Researcher: The target is a bacterial antitoxin, with this sequence: MDSYKKIIKIDSSKRFGKPCIRDTRISVYDVLAWLAKDMSKEKIIEDFPELTEEDIKACLSFAADREHNIRVA

The starting minibinder is: NNLNPADMGPEELREYEQDRFEAYVRDRIEIASLLVGILKNARKSGDPDYPLVRAIVAAYAAKFKSIADHVKDPALKRALLEIIAAQEKELQ

This is the structural model for those sequences.
């Protein structure tokens, strides 16, 4: 599941360091929120043509890897 | 919260690390809430990604259960228990 690392980038100068898709300003959280509002992948790409199905899948893969980062203090 | 842990005594360092842990928990609750919504939608639409989303939600639920007793902020603990319940309802 490391393929998302070529697509999802964290740049501290953008969006307060939120994970974004490639060089866009679209964050993983934006995509997850759209999917949670029942937008289809086709509609998302229609609205944001710079995105691909691979990009949307990468957002899910990033989310999957994120749960591993929670550490008890 | 101090931003420079090198200057902290042991008690201050423990509080700093607890604050960091709870900040991570808040971020993951936000993601988990979105994923529960996504899971519901994928089930209704027959999305081929449904099994993937289901597996992700299940992993989050298991992780949240494993850390729940370490959350000290009462509001955060309630939010965590609520998201676990929502996850389990969708995983039934």
């Amino acid at each position: 599941m490391d393929s998302y690392k070529k697509i999802i980038k964290i740049d501290s100068s953008k969006r307060f360091g939120k994970p974004c898709i490639r060089d866009t300003r679209i964050s993983v959280y934006d995509v997850l929120a759209w999917l949670a509002k029942d937008m289809s992948k086709e509609k998302i790409i229609e609205d944001f043509p710079e995105l691909t199905e691979e990009d949307i899948k990468a957002c899910l893969s990033f989310a999957a890897d994120r749960e591993h980062n929670i550490r008890v203090a | 919260n101090n931003l420079n842990p090198a200057d902290m005594g042991p008690e201050e360092l423990r509080e700093y690390e607890q604050d960091r842990f709870e900040a991570y928990v808040r971020d993951r609750i936000e993601i988990a809430s979105l994923l529960v919504g996504i899971l519901k939608n994928a089930r209704k639409s027959g999305d081929p990604d449904y099994p993937l989303v289901r597996a992700i939600v299940a992993a989050y639920a298991a992780k949240f259960k494993s850390i729940a007793d370490h959350v000290k902020d009462p509001a955060l603990k309630r939010a965590l228990l609520e998201i676990i319940a929502a996850q389990e309802k969708e995983l039934q």

Modeller: Every structure and every effect on binding discussed here is predicted by computation rather than measured.

Researcher: The first variant combines L35->F and F64->V in the binder. L35, in the first helix, packs against target A63, and F64, in the second, against target I70. What happens?

Modeller: The pair is predicted to weaken binding. F35 reaches target L60 and A64 as well as A63, but V64 loses I70, and binder F21 and R28 give up some of their contacts. Shortening the side chain at 64 may cost more hydrophobic packing than the new ring adds, though neither replacement is tested alone. The starting design remains the parent sequence.

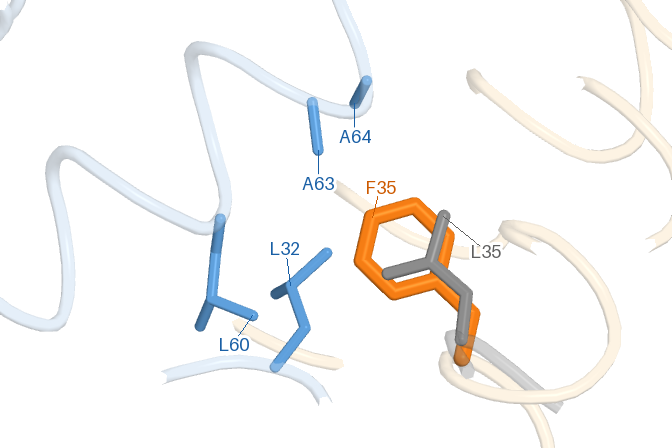
L35->F beside target L32, L60, A63 and A64, with the old side chain in gray, the new one in orange and target residues in blue. These views use one predicted model apiece and draw its polar contacts as dashes; only those that persist from model to model count as bonds in the text.

Researcher: Binder D49, in the loop between the helices, forms salt bridges with target K41 and K57. What about D49->S?

Modeller: The calculation disfavors it. Serine makes no lasting contact, and neighboring binder D47 loses its own bridge to K41. These target lysines probably need a negative charge opposite them, which a hydroxyl cannot supply.

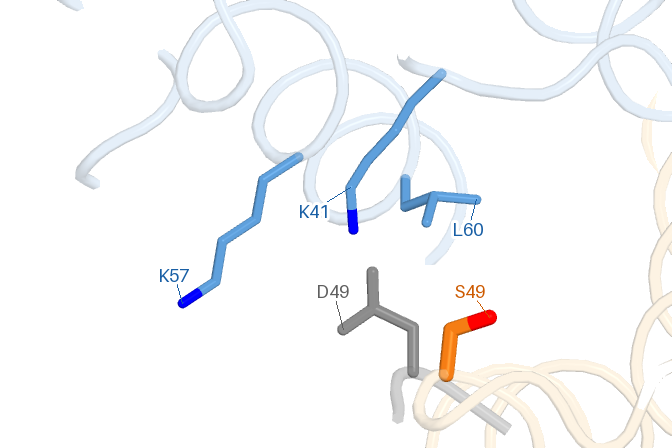
D49->S with target K41, K57 and L60.

Researcher: Next come D27->V, L35->F and H70->A. Binder D27 hydrogen-bonds to target Y29 and pairs with R66, while L35 touches target A63 and H70 touches target V72.

Modeller: Together they are predicted to destabilize the complex. F35 spreads across target L32, L60 and A63, but V27 and A70 lose touch with the target, and binder F21 lets go of target R71 through A73. Those losses may outweigh the added packing. The parent sequence stays.

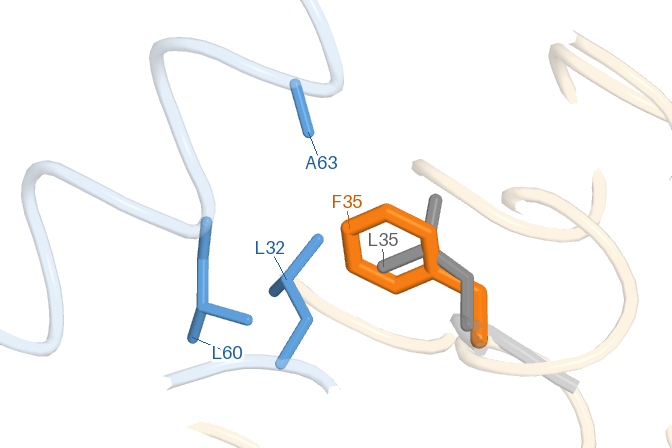
L35->F with target L32, L60 and A63.

Researcher: In the binder's loop, D47 makes a salt bridge with target K41. How does D47->Q fare?

Modeller: It is predicted to bind more weakly. Glutamine finds no steady partner, and binder D49 also loses its bridges to target K41 and K57. The damage may come from disturbing the loop as a whole, beyond removing one charge.

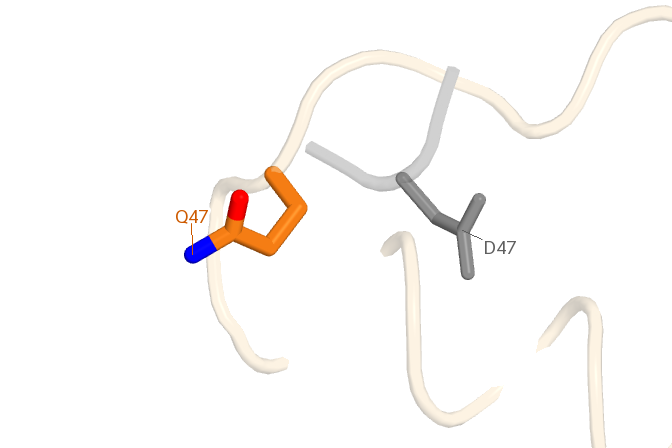
D47->Q, with the old binder laid onto the new pose and no target residue near enough to be drawn.

Researcher: Take E17->L with F21->Y, both in the first helix. E17 only grazes target A73, while F21 lies against target I70, R71, V72 and A73.

Modeller: This is computed to be unfavorable. Neither new residue holds a contact, and binder I31 loses target R66. Tyrosine adds only a hydroxyl, but that polar group may sit poorly against this largely nonpolar stretch. L17 could also contribute.

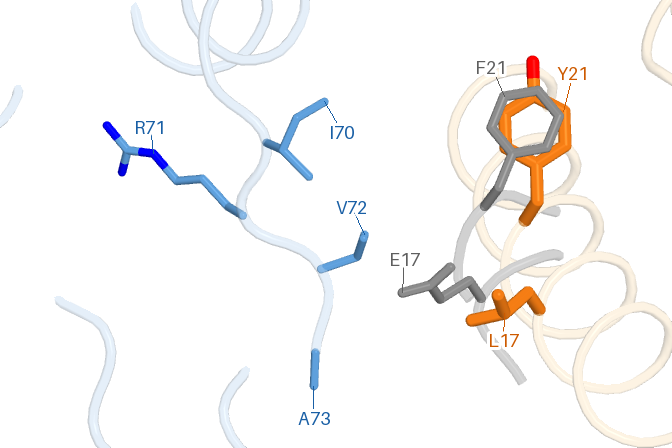
F21->Y and E17->L with target I70, R71, V72 and A73.

Researcher: And F21->M with F64->Q? Both phenylalanines touch target I70, and F21 extends along the chain to A73.

Modeller: That variant is disfavored by the calculation. Both positions disengage, and binder R28 and K63 lose their hydrogen bonds to the target backbone. Flexible methionine and polar glutamine seem poor substitutes for broad nonpolar rings around I70.

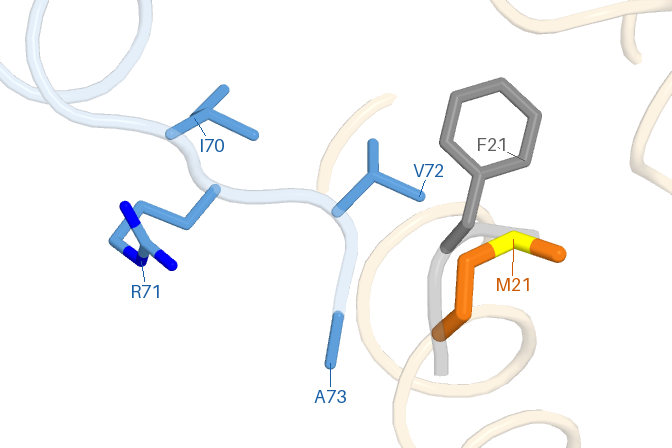
F21->M with target I70, R71, V72 and A73.

Researcher: Binder Y24, in the first helix, just brushes target N69. What does Y24->I do?

Modeller: It is predicted to strengthen binding, and this variant becomes the parent sequence. I24 lightly touches target I70, a reasonable neighbor for a nonpolar side chain. However, binder F21 loses target A73 and binder K63 loses its backbone hydrogen bond, so the contacts do not really explain the gain.

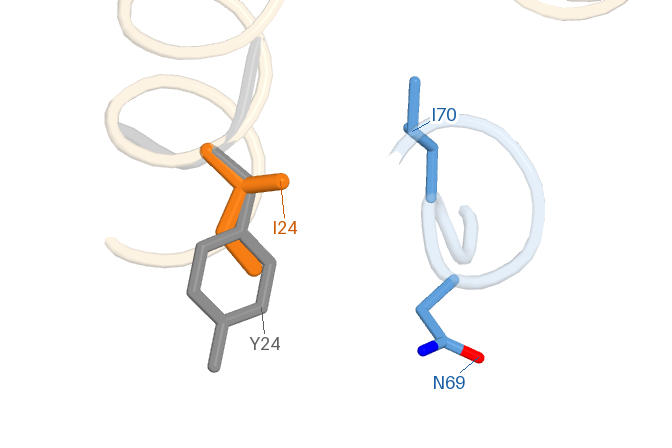
Y24->I with target N69 and I70.

Researcher: Now consider E17->Q, D47->N and A59->N. E17 grazes target A73, D47 pairs with target K41, and A59, in the second helix, rests against target E67.

Modeller: Predicted binding is essentially unchanged, so the parent sequence stays. Q17 still grazes A73, N59 only skims E67, and N47 loses the salt bridge. That bridge therefore looks dispensable in this setting. Asparagine may preserve the loop's shape better than glutamine, or the other replacements may compensate.

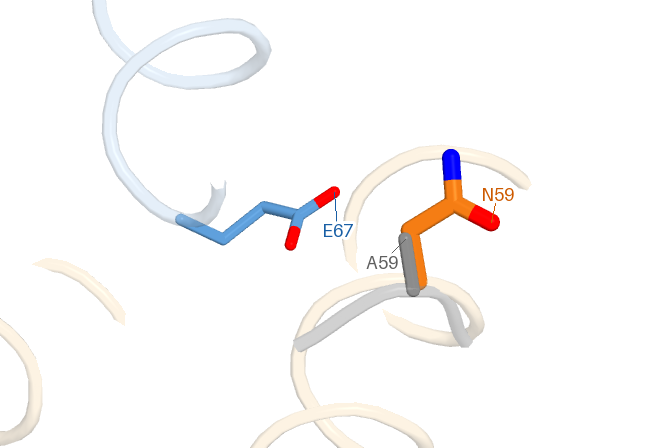
A59->N with target E67.

Researcher: What about L34->F with P48->K? Binder L34 sits against target L32, A33 and A36, and P48, in the loop, has no lasting contact.

Modeller: The calculation favors the pair, and both are carried forward. F34 covers the same nonpolar patch with a larger surface, while K48 forms a new salt bridge with target E53. Either could account for the improvement.

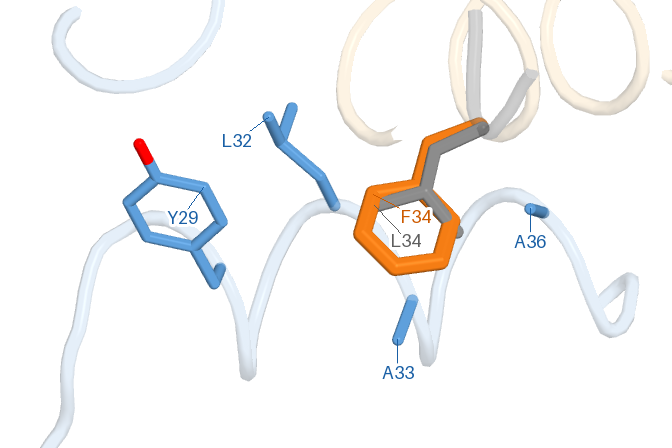
L34->F with target Y29, L32, A33 and A36.

Researcher: The next variant has I24->W and R28->N. I24 now packs against target I70. R28 lies along target R66 and I70 and hydrogen-bonds to the R66 backbone, despite their like charges.

Modeller: It is predicted to bind much more weakly. W24 keeps I70, but N28 hardly reaches R66, and binder D27 loses its hydrogen bond to target Y29. Arginine's length probably supplies packing and a backbone bond that asparagine cannot, although bulky tryptophan may share the blame.

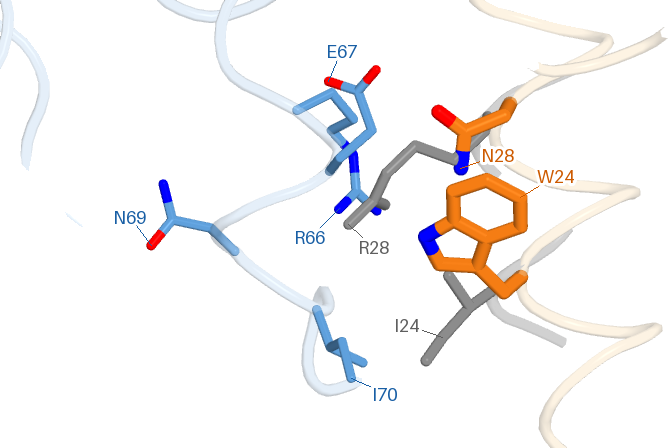
R28->N and I24->W with target R66, E67, N69 and I70.

Researcher: Suppose I31->V is combined with F34->L. Binder I31 contacts target Y29 and R66, and F34 covers target L32, A33 and A36.

Modeller: Binding is predicted to weaken. V31 keeps Y29 but loses R66, L34 retains the same partners, and the bond from binder D27 to Y29 disappears. Shrinking both side chains plausibly loosens the first helix's fit against the target.

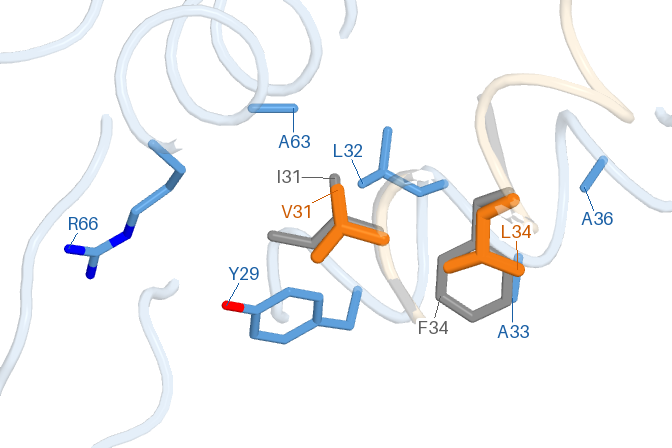
F34->L and I31->V with target Y29, L32, A33, A36, A63 and R66.

Researcher: What of E17->K, K40->R and A42->F, all in the first helix? E17 brushes target A73, and the other two have no steady contact.

Modeller: These are predicted to stabilize the complex, and all three enter the parent sequence. F42 packs against target L35 and K41, and binder L52 and V53 gain contact with target L60. K17 still only brushes A73, and R40 stays free. The ring covering additional nonpolar surface is the likeliest explanation, though it is not tested separately.

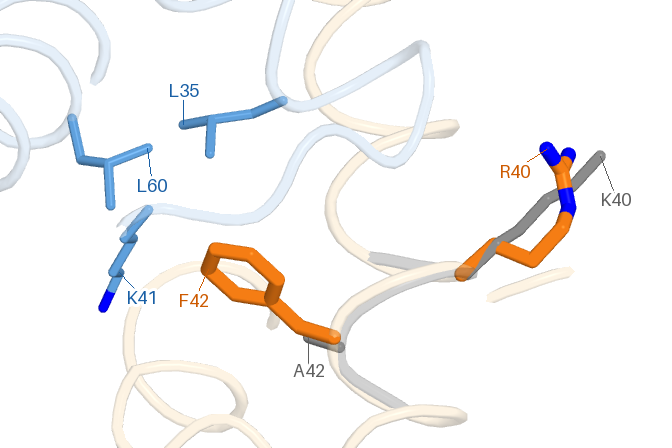
A42->F and K40->R with target L35, K41 and L60.

Researcher: Then there are I38->M, K63->S and F64->Y. Binder I38 nestles against target L32, L35 and A36. K63 touches target E67 and I70, and F64 also touches I70.

Modeller: The calculation strongly disfavors this combination. M38 trades A36 for target L60, S63 hydrogen-bonds to E67 but leaves I70, and Y64 stays on I70. Binder I67 also loses target V72. Poorer packing around I70 and V72 may matter, as may losing the branched shape at 38, but the contacts hardly explain so large a drop.

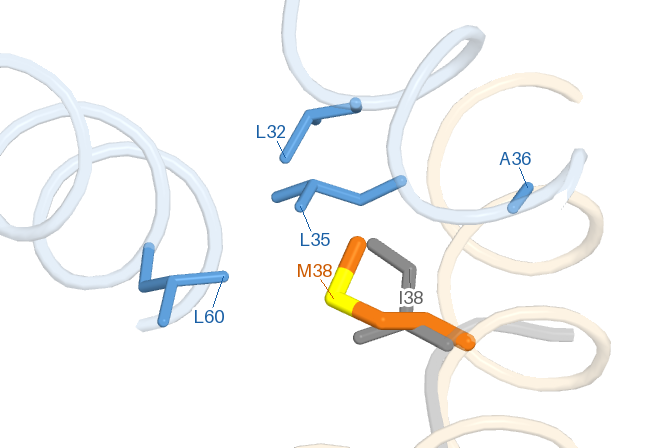
I38->M with target L32, L35, A36 and L60.

Researcher: How about I38->V with I56->G? I38 has those same partners, and I56, in the second helix, touches target A64.

Modeller: The calculation shows little difference, and neither is kept. V38 holds target L35 and A36 but loses L32, while G56 scarcely touches A64. Binder F42 picks up target L60, L52 picks up S61 and Y60 picks up A64, so neighbors may be making up for the smaller side chains.

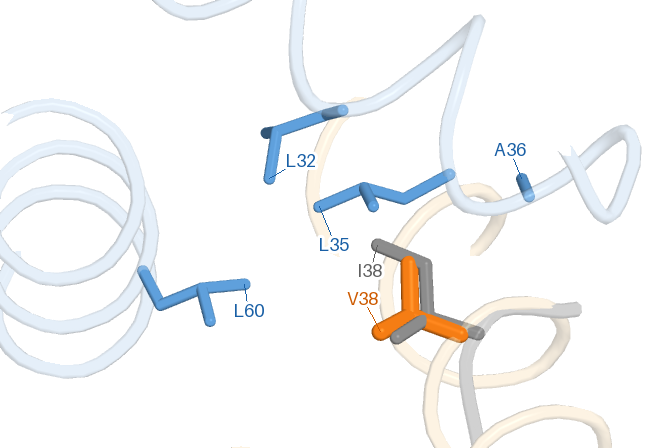
I38->V with target L32, L35, A36 and L60.

Researcher: Binder I31 currently lies among target Y29, A63 and R66. What follows from I31->R alone?

Modeller: It is predicted to destabilize the complex severely. R31 hydrogen-bonds to Y29 but loses A63 and R66, and binder D27 loses its own bond to Y29. A long, positively charged side chain probably fits badly in a site that suits a compact nonpolar one and already has an arginine beside it.

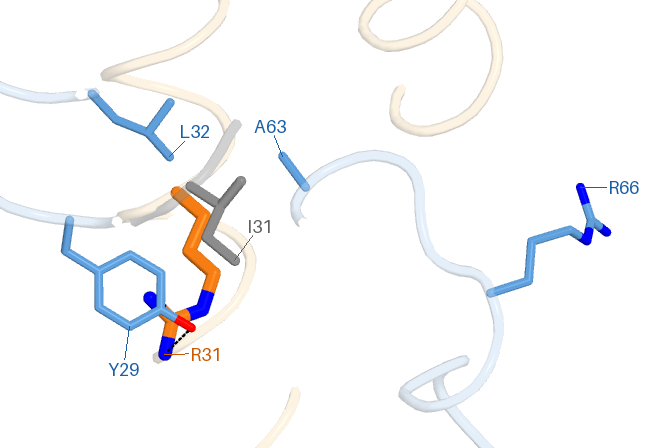
I31->R with target Y29, L32, A63 and R66.

Researcher: Consider D27->W, F34->K and L52->G. D27 hydrogen-bonds to target Y29, F34 covers target L32, A33 and A36, and L52, in the second helix, packs against target K57 and L60.

Modeller: This is computed to be highly unfavorable. W27 still bonds to Y29 and packs against it, but K34 loses A36 and G52 makes no lasting contact. Putting a charge on the nonpolar patch and stripping away the leucine are both plausible costs, and glycine may also loosen the helix.

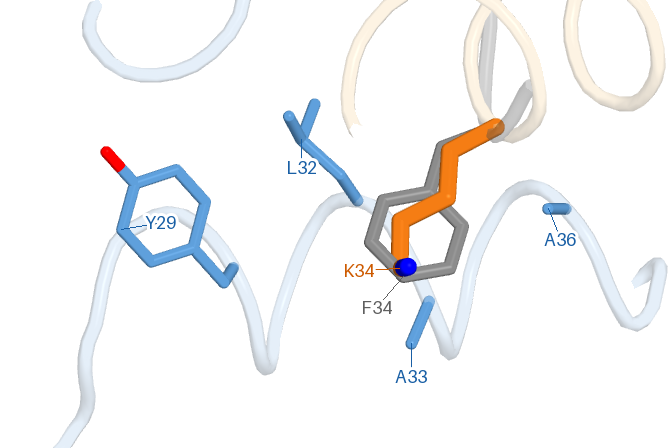
F34->K with target Y29, L32, A33 and A36.

Researcher: And L52->F with A59->D? L52 contacts target K57 and L60, and A59 contacts target E67.

Modeller: Predicted binding stays about level, so the parent sequence stands. F52 keeps both partners and adds target S61, while D59 remains against E67. There seems to be room for a ring at 52, though any benefit could be offset by placing two acids together.

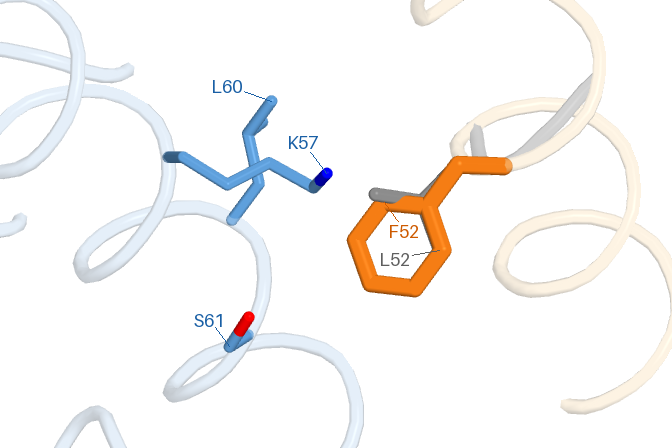
L52->F with target K57, L60 and S61.

Researcher: What happens with D27->S and I31->V? D27 bonds to target Y29, and I31 packs among target Y29, A63 and R66.

Modeller: The pair is computed to be roughly neutral and is not carried forward. S27 loses the bond, and V31 only skims target Y29, L32 and A63. Elsewhere, binder K44 gains a salt bridge with target D38, which may compensate. Valine's tolerance here hints that F34->L contributed to the earlier predicted weakening, though the parent sequences differ.

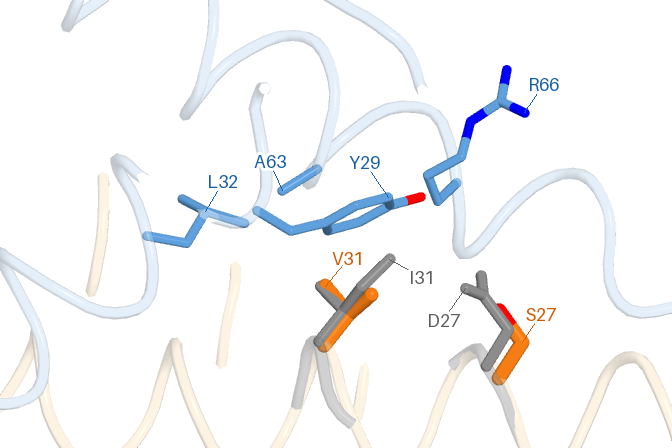
I31->V and D27->S with target Y29, L32, A63 and R66.

Researcher: Binder F34 rests on target L32, A33 and A36. What about F34->Y?

Modeller: The calculation finds no appreciable change, and phenylalanine stays. Y34 keeps the same partners, and binder E30 gains contact with target Y29. The ring probably does the packing, with the hydroxyl simply accommodated.

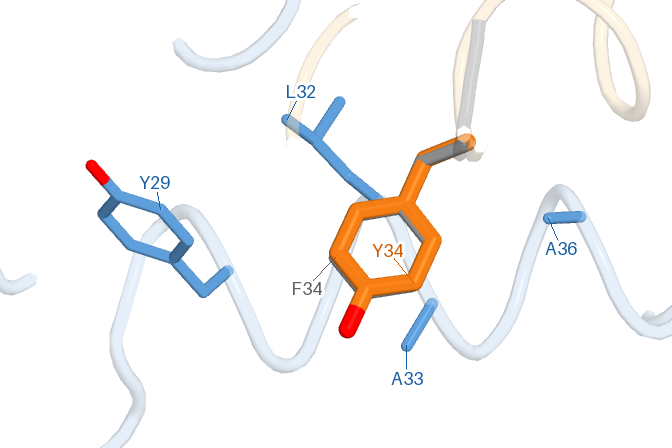
F34->Y with target Y29, L32, A33 and A36.

Researcher: Which design is best overall?

Modeller: It is the one carrying E17->K, Y24->I, L34->F, K40->R, A42->F and P48->K. It is predicted to bind far more tightly than the starting design, and its modelled interface is confident.

Its sequence is: NNLNPADMGPEELREYKQDRFEAIVRDRIEIASFLVGILRNFRKSGDKDYPLVRAIVAAYAAKFKSIADHVKDPALKRALLEIIAAQEKELQ

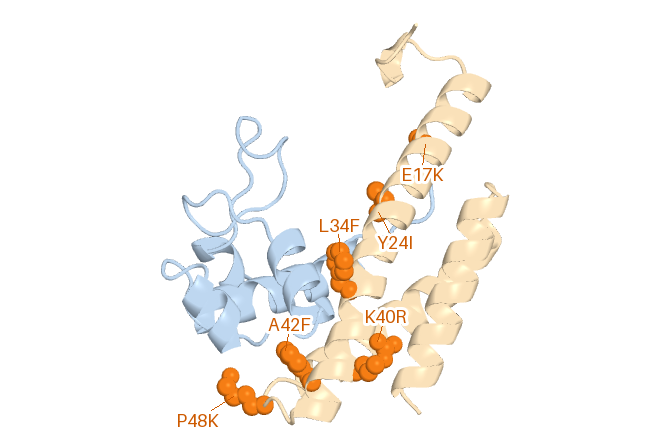
The final complex, with the target in pale blue, the binder in pale orange and side chains that differ from the start as orange spheres.

Researcher: What does this target want from a binder?

Modeller: The predictions favor broad nonpolar packing from both helices. The binder's first helix does well with a compact hydrophobic residue at 31 beside target Y29 and A63, an aromatic ring at 34 over L32, A33 and A36, a branched side chain at 38, and phenylalanine at 42 against target L35 and K41. Leucine or phenylalanine at 52 covers target L60. Around target I70 through V72, the favored design has phenylalanines at 21 and 64 and isoleucine at 24, with R28 reaching the backbone of target R66.

In the loop, the predictions favor aspartate at 49 facing target K41 and K57, and the best design also keeps D47 and sets K48 opposite target E53. They argue against arginine at 31, serine at 49 and glutamine at 47. With less certainty, since these replacements come in combinations, they also discourage lysine at 34, glycine at 52, a short side chain at 28, and giving up either phenylalanine near target I70.